# Varying a nanobody against ribosomal protein eS24

Our target is the small ribosomal subunit protein eS24 from a Candidatus Woesearchaeota archaeon.

Here is its sequence: MELNITEKKEEPLLSRVFIKAELFYKGPTISNKDVKTSLASSLGADEKLIVVKHIYSSFGSGNIKITAYKYNSEKDIKIIEPKQKEKKGAVKEAPQEQPKAEGKK

And here is our starting nanobody, numbered sequentially along the chain: QVQLVESGGGLVQAGGSLRLSCAASGSDYEYIYSGWYRQAPGKQRELVATITSYGIITYADSVKGRFTISRDNAKNTVYLQMNSLKPEDTAVYYCRHPYRDRGRLVSYWGQGTQVTVSS

Here is the predicted structure of the unmutated complex.
């Protein structure tokens, strides 16, 4: 299983980097945490600074496409990302870990 | 405290192979991923390969198809099989095993192991 970053685009006004990646994985459903850890390892960054927006899978191919942001700080995440309101109803496809980013110890 | 011991470096001819290993020992922290990095003289340290505890791997483009990273989770040991070595691979190789300590990401650099590839 290999993660390849296919696009990096700096968005300095938002204090973040937009990331597209691909992963070949044929197995149980990959978790948001595993995706964050994989992106963090590839970028040499703290996984708490990674916000996964979308995980797209293609049945039968094992090809998983990921979109994410890597922020400069957790403060920037709080400023830019929508607040999670008890649920993830605002972003239906993308895993959201806003409770962890919004003042979790 | 986490202790990192890199080994397996040496002098090898171009086209040759080496196998690096790195054991992380210490308290029972949950290690997040393992990685190999390298630094040639006068250059910035660069990522070579990483592997998560779930088995998701990343390689630098310059080593794809030649290097293979693997991990023994029971021993907290990461390996790097380096084949088809080139003079450009000459560097000090370092491993990392980042972990969480009281919510903070902690990672240390070891002394590294020298890999020298002669043409």
């Amino acid at each position: 299983m290999e993660l390849n970053i296919t696009e990096k685009k700096e968005e300095p006004l938002l204090s973040r980097v937009f990331i597209k990646a691909e992963l070949f994985y044929k197995g149980p459903t990959i978790s948001n945490k595993d995706v964050k850890t994989s992106l963090a390892s590839s970028l040499g960054a703290d996984e708490k600074l990674i916000v996964v927006k979308h995980i797209y899978s293609s049945f039968g191919s094992g090809n998983i496409k990921i979109t994410a942001y890597k922020y400069n700080s957790e403060k920037d995440i709080k400023i830019i990302e929508p607040k999670q309101k008890e649920k993830k109803g605002a972003v239906k496809e993308a895993p959201q870990e806003q409770p962890k980013a919004e003042g979790k110890k | 405290q986490v202790q990192l011991v890199e080994s397996g470096g040496g002098l090898v001819q171009a086209g040759g192979s080496l196998r690096l290993s790195c054991a992380a020992s210490g308290s029972d922290y949950e290690y997040i991923y393992s990685g190999w990095y390298r630094q040639a003289p006068g250059k910035q340290r660069e990522l070579v390969a990483t592997i998560t505890s779930y088995g998701i791997i990343t390689y630098a483009d310059s080593v794809k198809g030649r290097f293979t990273i693997s991990r023994d989770n029971a021993k907290n040991t990461v390996y790097l099989q380096m084949n088809s070595l080139k003079p450009e691979d000459t560097a000090v190789y370092y491993c990392r095993h980042p972990y969480r300590d009281r919510g903070r990401l902690v990672s240390y650099w070891g002394q590294g192991t020298q890999v020298t590839v002669s043409s």

Every structure and every change in binding we discuss is computed, and none is measured.

## 1. Leu105 to Thr

We begin with Leu105 to Thr, in the binder's CDR3, and the prediction is a step back from the starting design. The mutation trades a hydrophobic side chain for a smaller, polar one. Neither design can be placed reliably on the target, so we have no contacts to explain the difference. The starting design remains our reference, the best design so far.

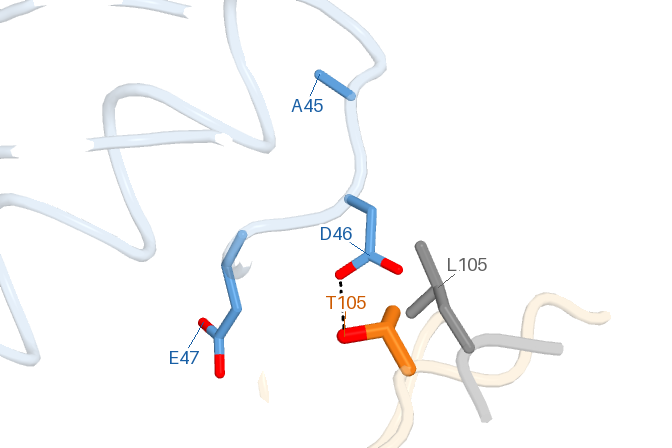
Leu105 to Thr near target Ala45, Asp46 and Glu47, with the old side chain gray, the new one orange and target residues blue. The close-ups each come from a single predicted structure, whose polar contacts are dashed; the text follows the consensus of the predictions, so the two can differ.

## 2. Ile32 to Leu and Thr52 to Ile

With Ile32 to Leu in CDR1 and Thr52 to Ile in CDR2, the binder's predicted hold tightens. We now have a credible pose. Ile52 lies against Asp34, Thr37 and Ser38 on a target helix, while Leu32 only grazes target Thr37 and Glu47. Isoleucine may cover that helix better than threonine, though the mutations arrive together. Both enter the reference.

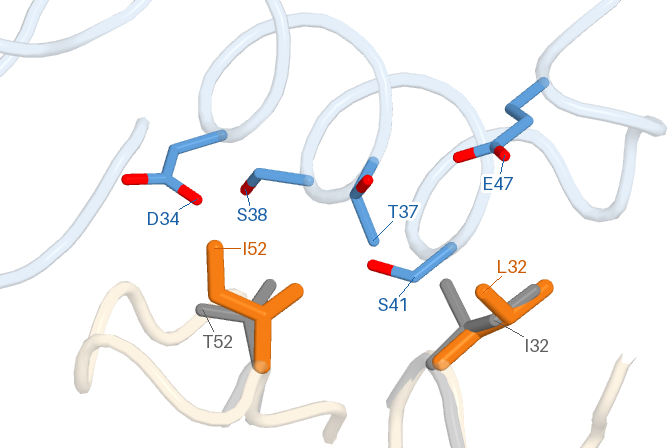
Thr52 to Ile and Ile32 to Leu, with target Asp34, Thr37, Ser38, Ser41 and Glu47.

## 3. Leu105 to Thr

Against this new reference, Leu105 to Thr loses heavily on predicted binding. This time we can see what leucine does: it rests against Asp46 in a target loop. With threonine, the binder has no dependable pose, perhaps because the shorter side chain cannot supply that packing. We keep leucine.

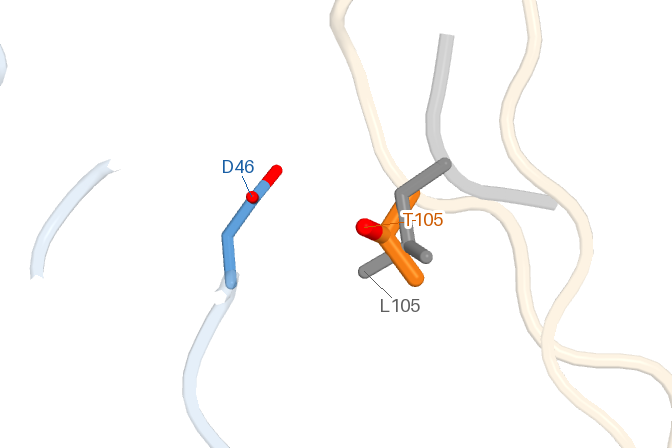
Leu105 to Thr beside target Asp46, with the variant laid onto the earlier pose.

## 4. Ile52 to Tyr and Ile57 to Leu

Introduced into CDR2, Ile52 to Tyr and Ile57 to Leu produce a large loss in predicted binding. In the reference, Ile52 fits against the target helix, and the backbone of Ile57 hydrogen-bonds to the backbone of target Met1 and Leu3. The variant has no reliable placement. Tyrosine may be too bulky against the helix, but we cannot separate the two mutations, and we keep neither.

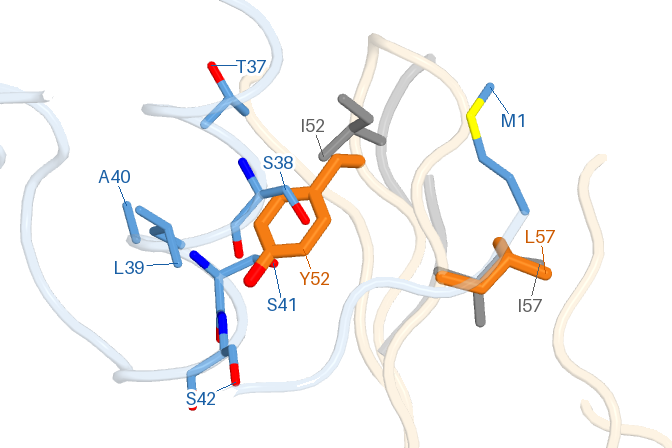
Ile52 to Tyr and Ile57 to Leu, laid onto the earlier pose, with target Met1 and Thr37 through Ser42.

## 5. Tyr54 to Ser, Ile56 to Phe and Ile57 to Thr

Tyr54 to Ser, Ile56 to Phe and Ile57 to Thr, all in CDR2, make a binder that is predicted to be tighter. Where Tyr54 leans on target Asp34, serine donates a hydrogen bond to it. Ile56 touches target Met1, Leu3, Asp34 and Ser38; phenylalanine keeps Met1 and Asp34 and reaches Leu23, Tyr25 and Ile30, a hydrophobic patch that plausibly suits an aromatic ring.

Thr57 preserves the backbone hydrogen bonds, and the binder's Tyr33 gains contact with target Thr37. The credit belongs to the set, and we carry all three forward.

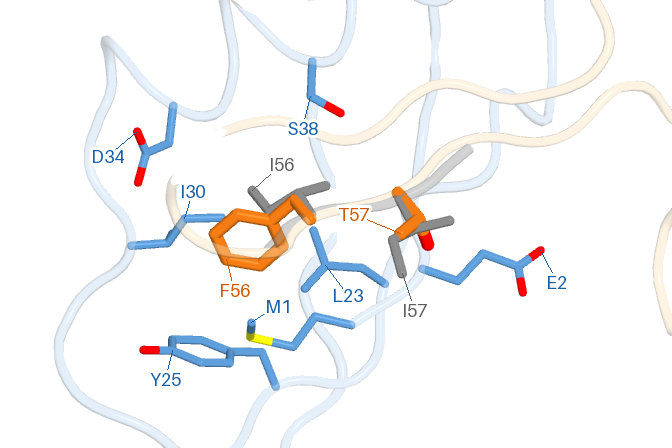
Ile56 to Phe and Ile57 to Thr, with target Met1, Glu2, Leu23, Tyr25, Ile30, Asp34 and Ser38.

## 6. Tyr59 to Asp and Arg100 to Tyr

Next come Tyr59 to Asp in CDR2 and Arg100 to Tyr in CDR3, a steep predicted regression. Consider the charges. Tyr59 sits against target Glu2, so aspartate would put one acid beside another. Arg100 forms a salt bridge with target Asp46, despite lying against the positive Lys48, and tyrosine cannot replace that bridge. Either change could explain why the pose becomes uncertain. The reference stands.

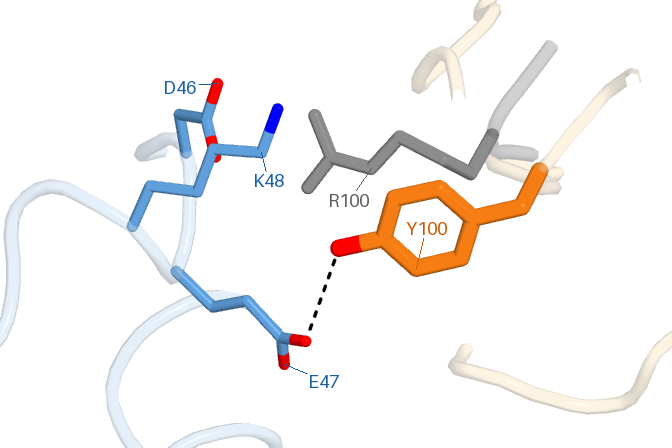
Arg100 to Tyr, with target Asp46, Glu47 and Lys48.

## 7. Tyr59 to Met

With Tyr59 to Met alone, the modelled hold on the target tightens. Both side chains lie against target Glu2, and flexible, uncharged methionine may fit there more comfortably. Meanwhile, Ile52 loses touch with target Ser38, and Phe56 with target Asp34, so the contacts do not really explain the gain. Met59 joins the reference.

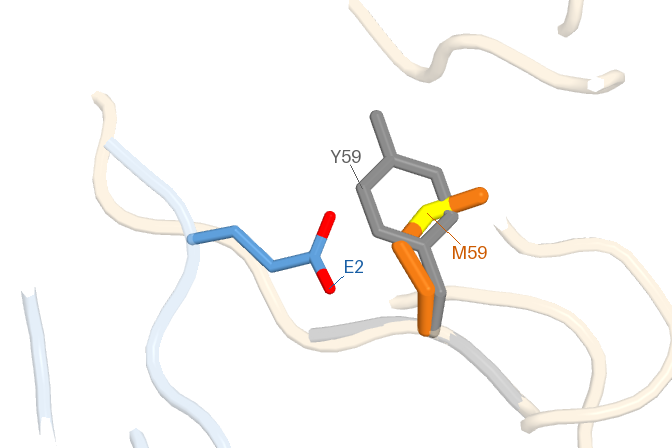
Tyr59 to Met beside target Glu2, with the old binder laid onto the new pose.

## 8. Pro98 to Tyr and Asp101 to Glu

Against the reference, Pro98 to Tyr and Asp101 to Glu, both in CDR3, win on predicted binding. Neither original residue touches the target consistently. Nor does Glu101, and Tyr98 merely brushes target Gly44.

So look elsewhere. The binder's Tyr33 leaves target Thr37, settles against Ala40 and hydrogen-bonds to the backbone of Ala45, while Ile52 regains target Ser38. The effect may be indirect, perhaps through a reshaped CDR3. We keep both mutations.

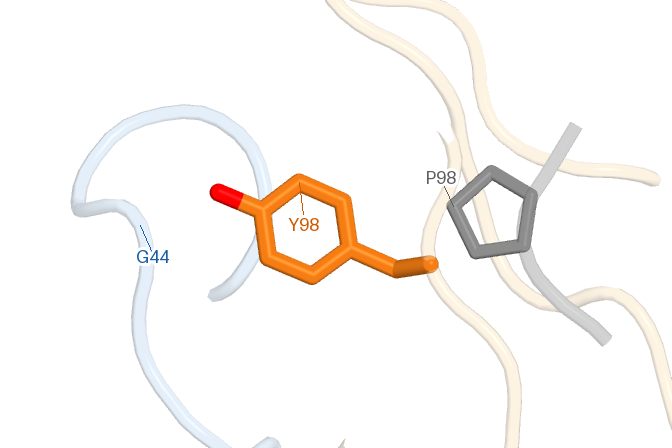
Pro98 to Tyr beside target Gly44.

## 9. Tyr29 to Phe, Ser54 to Arg and Phe56 to Ala

Introducing Tyr29 to Phe, Ser54 to Arg and Phe56 to Ala produces a large predicted loss. Tyr29, in CDR1, has no lasting target contact. But Ser54 hydrogen-bonds to target Asp34, and Phe56 covers the hydrophobic patch, which alanine is too small to do. You might expect arginine to pair with Asp34, yet no trustworthy pose emerges for this combination. We keep none of them.

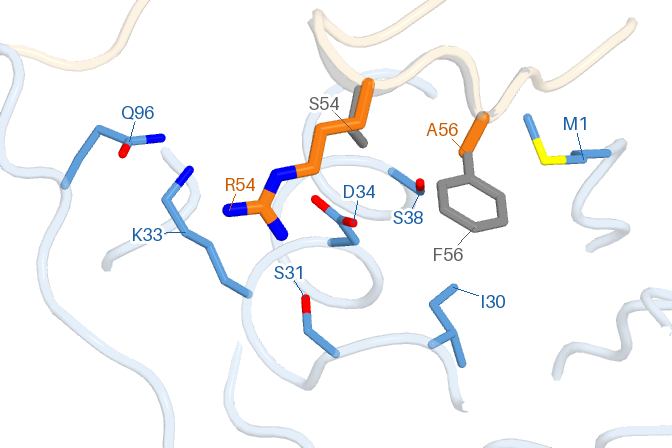
Phe56 to Ala and Ser54 to Arg, laid onto the earlier pose, with target residues including Met1, Ile30, Lys33 and Asp34.

## 10. Ser27 to Tyr and Ser54 to His

Ser27 to Tyr in CDR1 and Ser54 to His in CDR2 make the binder much looser in the prediction. Position 27 makes no stable contact either way. Histidine gives up serine's hydrogen bond to target Asp34 and only skims Met1, and the binder's Phe56 loses target Tyr25. That points toward position 54, without isolating it. The reference is unchanged.

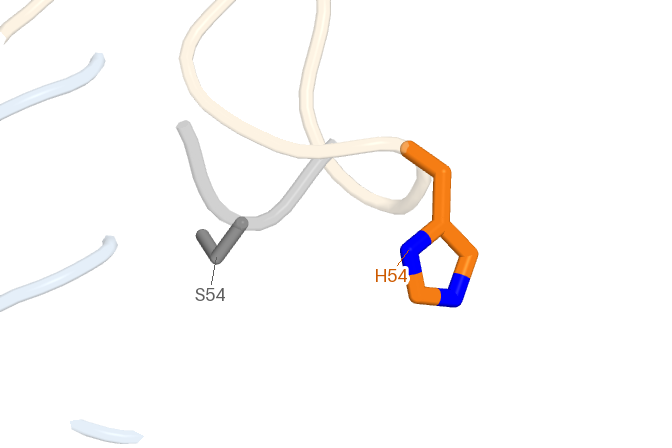
Ser54 to His, with the old binder laid onto the new pose and no target residue close enough to draw.

## 11. Phe56 to Ile, Met59 to Tyr and Leu105 to Glu

Now take Phe56 to Ile, Met59 to Tyr and Leu105 to Glu: a predicted regression. Ile56 picks up target Ser38 but misses Tyr25, and Tyr59 still meets target Glu2. Glu105 hydrogen-bonds to the backbone of target Glu47, but brings its negative charge close to both Asp46 and Glu47.

The pose shifts. Tyr33 loses target Ala40 and Ala45, and Arg100 loses its salt bridge and approaches the like-charged target Lys33. Repulsion may contribute, but three things change at once. We keep the reference.

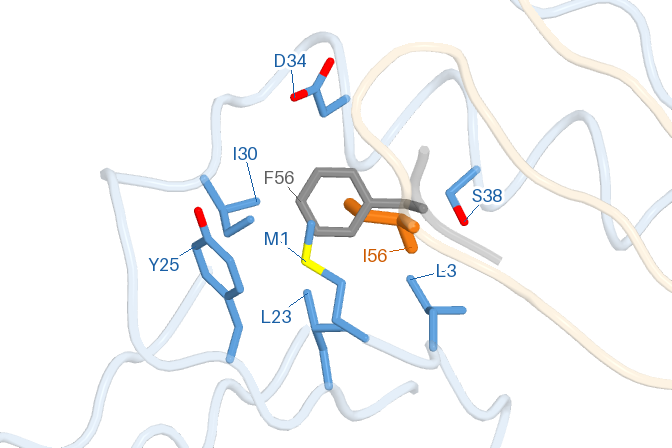
Phe56 to Ile, with target Met1, Leu3, Leu23, Tyr25, Ile30, Asp34 and Ser38.

## 12. Tyr29 to Gln and Gly55 to Asn

With Tyr29 to Gln and Gly55 to Asn, the predicted hold loosens sharply, and the binder can no longer be placed with confidence. The contacts offer little explanation: Tyr29 has no steady partner, and Gly55 just grazes target Met1. Glycine may give CDR2 a backbone shape it needs, but that is conjecture. Neither mutation is kept.

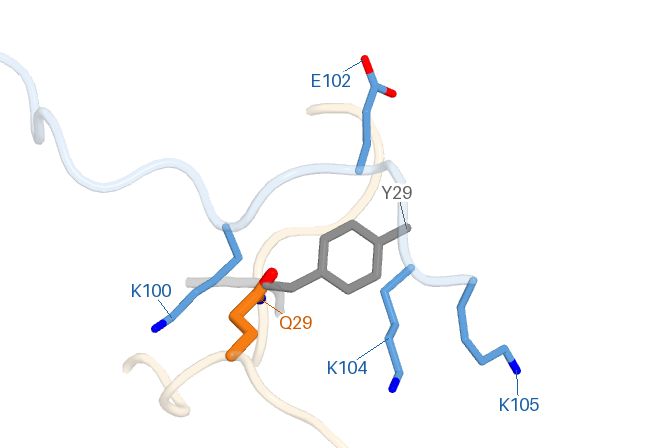
Tyr29 to Gln, laid onto the earlier pose, with target Lys100, Glu102, Lys104 and Lys105.

## 13. Leu105 to Glu

Against the reference, Leu105 to Glu on its own loses on predicted binding. Leucine's packing against target Asp46 becomes a meeting of negative charges. The binder's Thr58 gains target Ser38, but Tyr33 again loses target Ala40 and Ala45, and Arg100 again gives up Asp46 and nears Lys33. So this mutation alone reproduces the lost contacts of variant 11, probably because the acidic target loop repels it. Leucine stays.

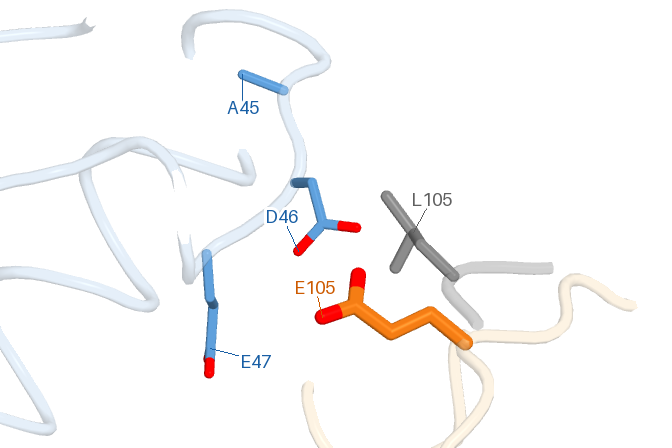
Leu105 to Glu, with target Ala45, Asp46 and Glu47.

## 14. Tyr29 to Asn, Leu32 to Met and Phe56 to Leu

Introduced together, Tyr29 to Asn, Leu32 to Met and Phe56 to Leu produce a loss in computed binding. Position 29 still has no regular partner, and Met32 brushes target Thr37 and Glu47 just as leucine does. The visible difference is Leu56, which touches target Met1, Leu3 and Ser38 but abandons Leu23, Tyr25, Ile30 and Asp34. Leucine seems to lack the ring's reach. We stay with the reference.

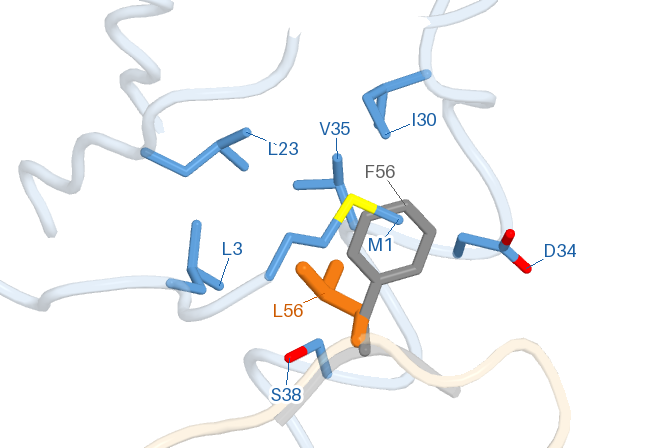
Phe56 to Leu, with target residues including Met1, Leu3, Leu23, Ile30 and Ser38.

## 15. Asp28 to Ser, Glu30 to Arg and Thr50 to Asn

Asp28 to Ser and Glu30 to Arg in CDR1, with Thr50 to Asn in CDR2, make a far looser binder by prediction. Position 28 makes no stable contact, and Arg30 loses glutamate's faint touch with target Lys33, a positive residue that could repel it. Asn50 preserves threonine's packing and hydrogen bond with target Ser41.

The pose moves: Tyr33 gains target Thr37 and Tyr98 closes on target Gly44, while Phe56 loses target Tyr25. These changes hardly explain so large a drop. We keep none of the mutations.

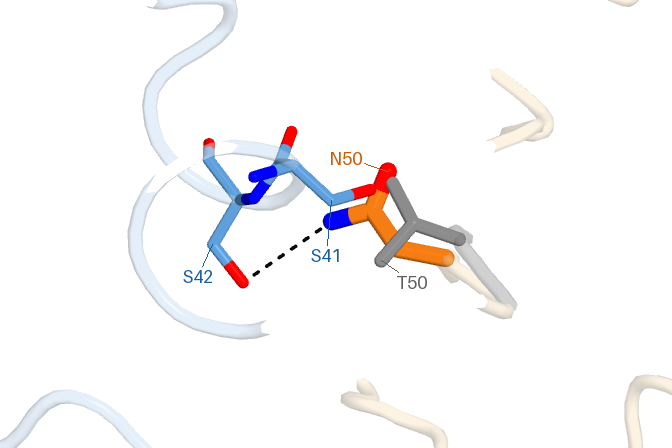
Thr50 to Asn, with target Ser41 and Ser42.

## 16. Thr50 to Leu and Arg102 to Gly

For Thr50 to Leu and Arg102 to Gly, the prediction is a major regression, with no dependable pose. Leucine is larger than threonine and cannot form its side-chain hydrogen bond to target Ser41. Arg102 has no consistent target contact, although glycine there could make CDR3 floppier. Either might matter, and the reference holds.

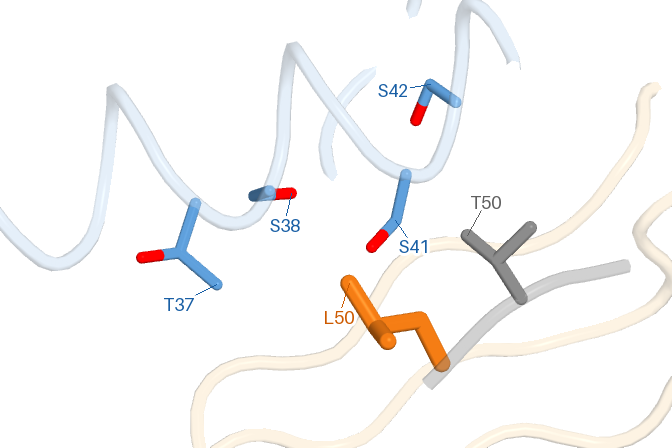
Thr50 to Leu, with target Thr37, Ser38, Ser41 and Ser42.

## 17. Tyr33 to Ser, Phe56 to Trp and Arg102 to Asn

With Tyr33 to Ser, Phe56 to Trp and Arg102 to Asn, the modelled hold loosens greatly, and the placement becomes unreliable. Tyr33 lies along target Ala40 and Ser41 and hydrogen-bonds to the backbone of Ala45, a span serine probably cannot cover. Tryptophan may overfill the hydrophobic patch, while Arg102 has no steady contact to lose. We cannot single out a cause, and we carry nothing forward.

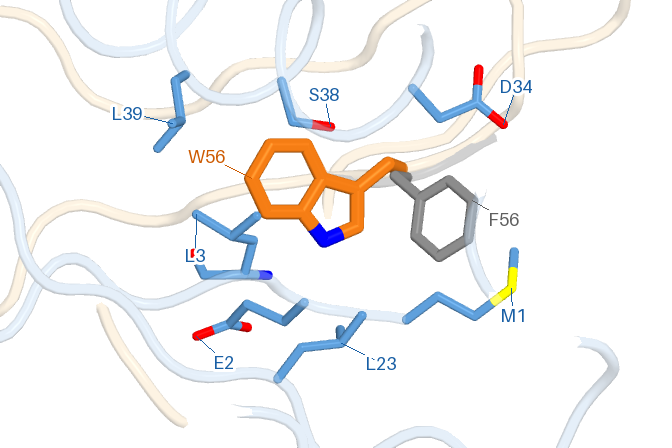
Phe56 to Trp, laid onto the earlier pose, with target residues including Met1, Leu3, Leu23, Asp34 and Ser38.

## 18. Ile52 to Thr and Phe56 to Ile

Against the reference, Ile52 to Thr and Phe56 to Ile lose on predicted binding. Both restore starting residues. Thr52 keeps target Thr37 and Ser38 but loses Asp34. Ile56 touches target Met1, Asp34 and Ser38, leaving Leu23, Tyr25 and Ile30 behind. Smaller side chains appear to cover less of the target, and we keep neither.

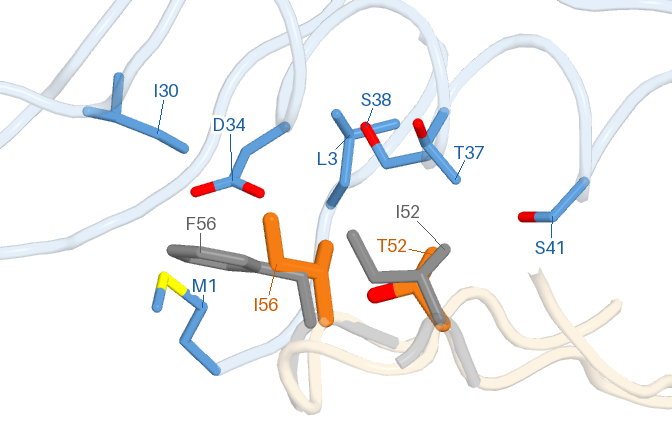
Phe56 to Ile and Ile52 to Thr, with target residues including Met1, Ile30, Asp34, Thr37 and Ser38.

## What this target wants

Our best design is variant 8, carrying Leu32, Ile52, Ser54, Phe56, Thr57, Met59, Tyr98 and Glu101. It has a confidently modelled interface and is predicted to bind far better than the start.

Here is its sequence: QVQLVESGGGLVQAGGSLRLSCAASGSDYEYLYSGWYRQAPGKQRELVATIISSGFTTMADSVKGRFTISRDNAKNTVYLQMNSLKPEDTAVYYCRHYYRERGRLVSYWGQGTQVTVSS

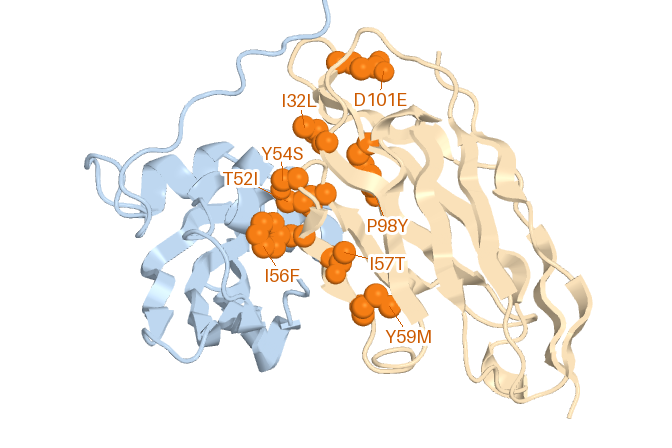
The final complex, with the target pale blue, the binder pale orange and side chains that differ from the start as orange spheres.

The predictions favor an interface built around CDR2. Along the target helix, they favor small hydrogen-bonding side chains, Thr50 facing Ser41 and Ser54 facing Asp34, with hydrophobic Ile52 between them. Phenylalanine at 56 best covers the patch formed by target Met1, Leu23, Tyr25 and Ile30.

At the target's N-terminus, position 57 contributes backbone hydrogen bonds, Thr58 touches Leu3 and Ser42, and uncharged Met59 meets Glu2. The framework helps too: Lys64 forms a salt bridge with target Glu2 and a hydrogen bond with Asn4, and Leu47 rests on target Ser42.

Around the target's acidic loop, the predictions favor aromatic Tyr33 reaching the Ala45 backbone, with positive Arg100 and hydrophobic Leu105 against Asp46. The binder's Gly103 adds a backbone hydrogen bond to target Lys48.

What should we avoid? The clearest predicted penalties come from threonine or glutamate at 105, each tested alone. On the less direct evidence of combined mutations, the predictions also discourage an acid at 59, tyrosine at 52, replacing Phe56, and giving up the polar contacts of Tyr33, Thr50, Ser54 or Arg100.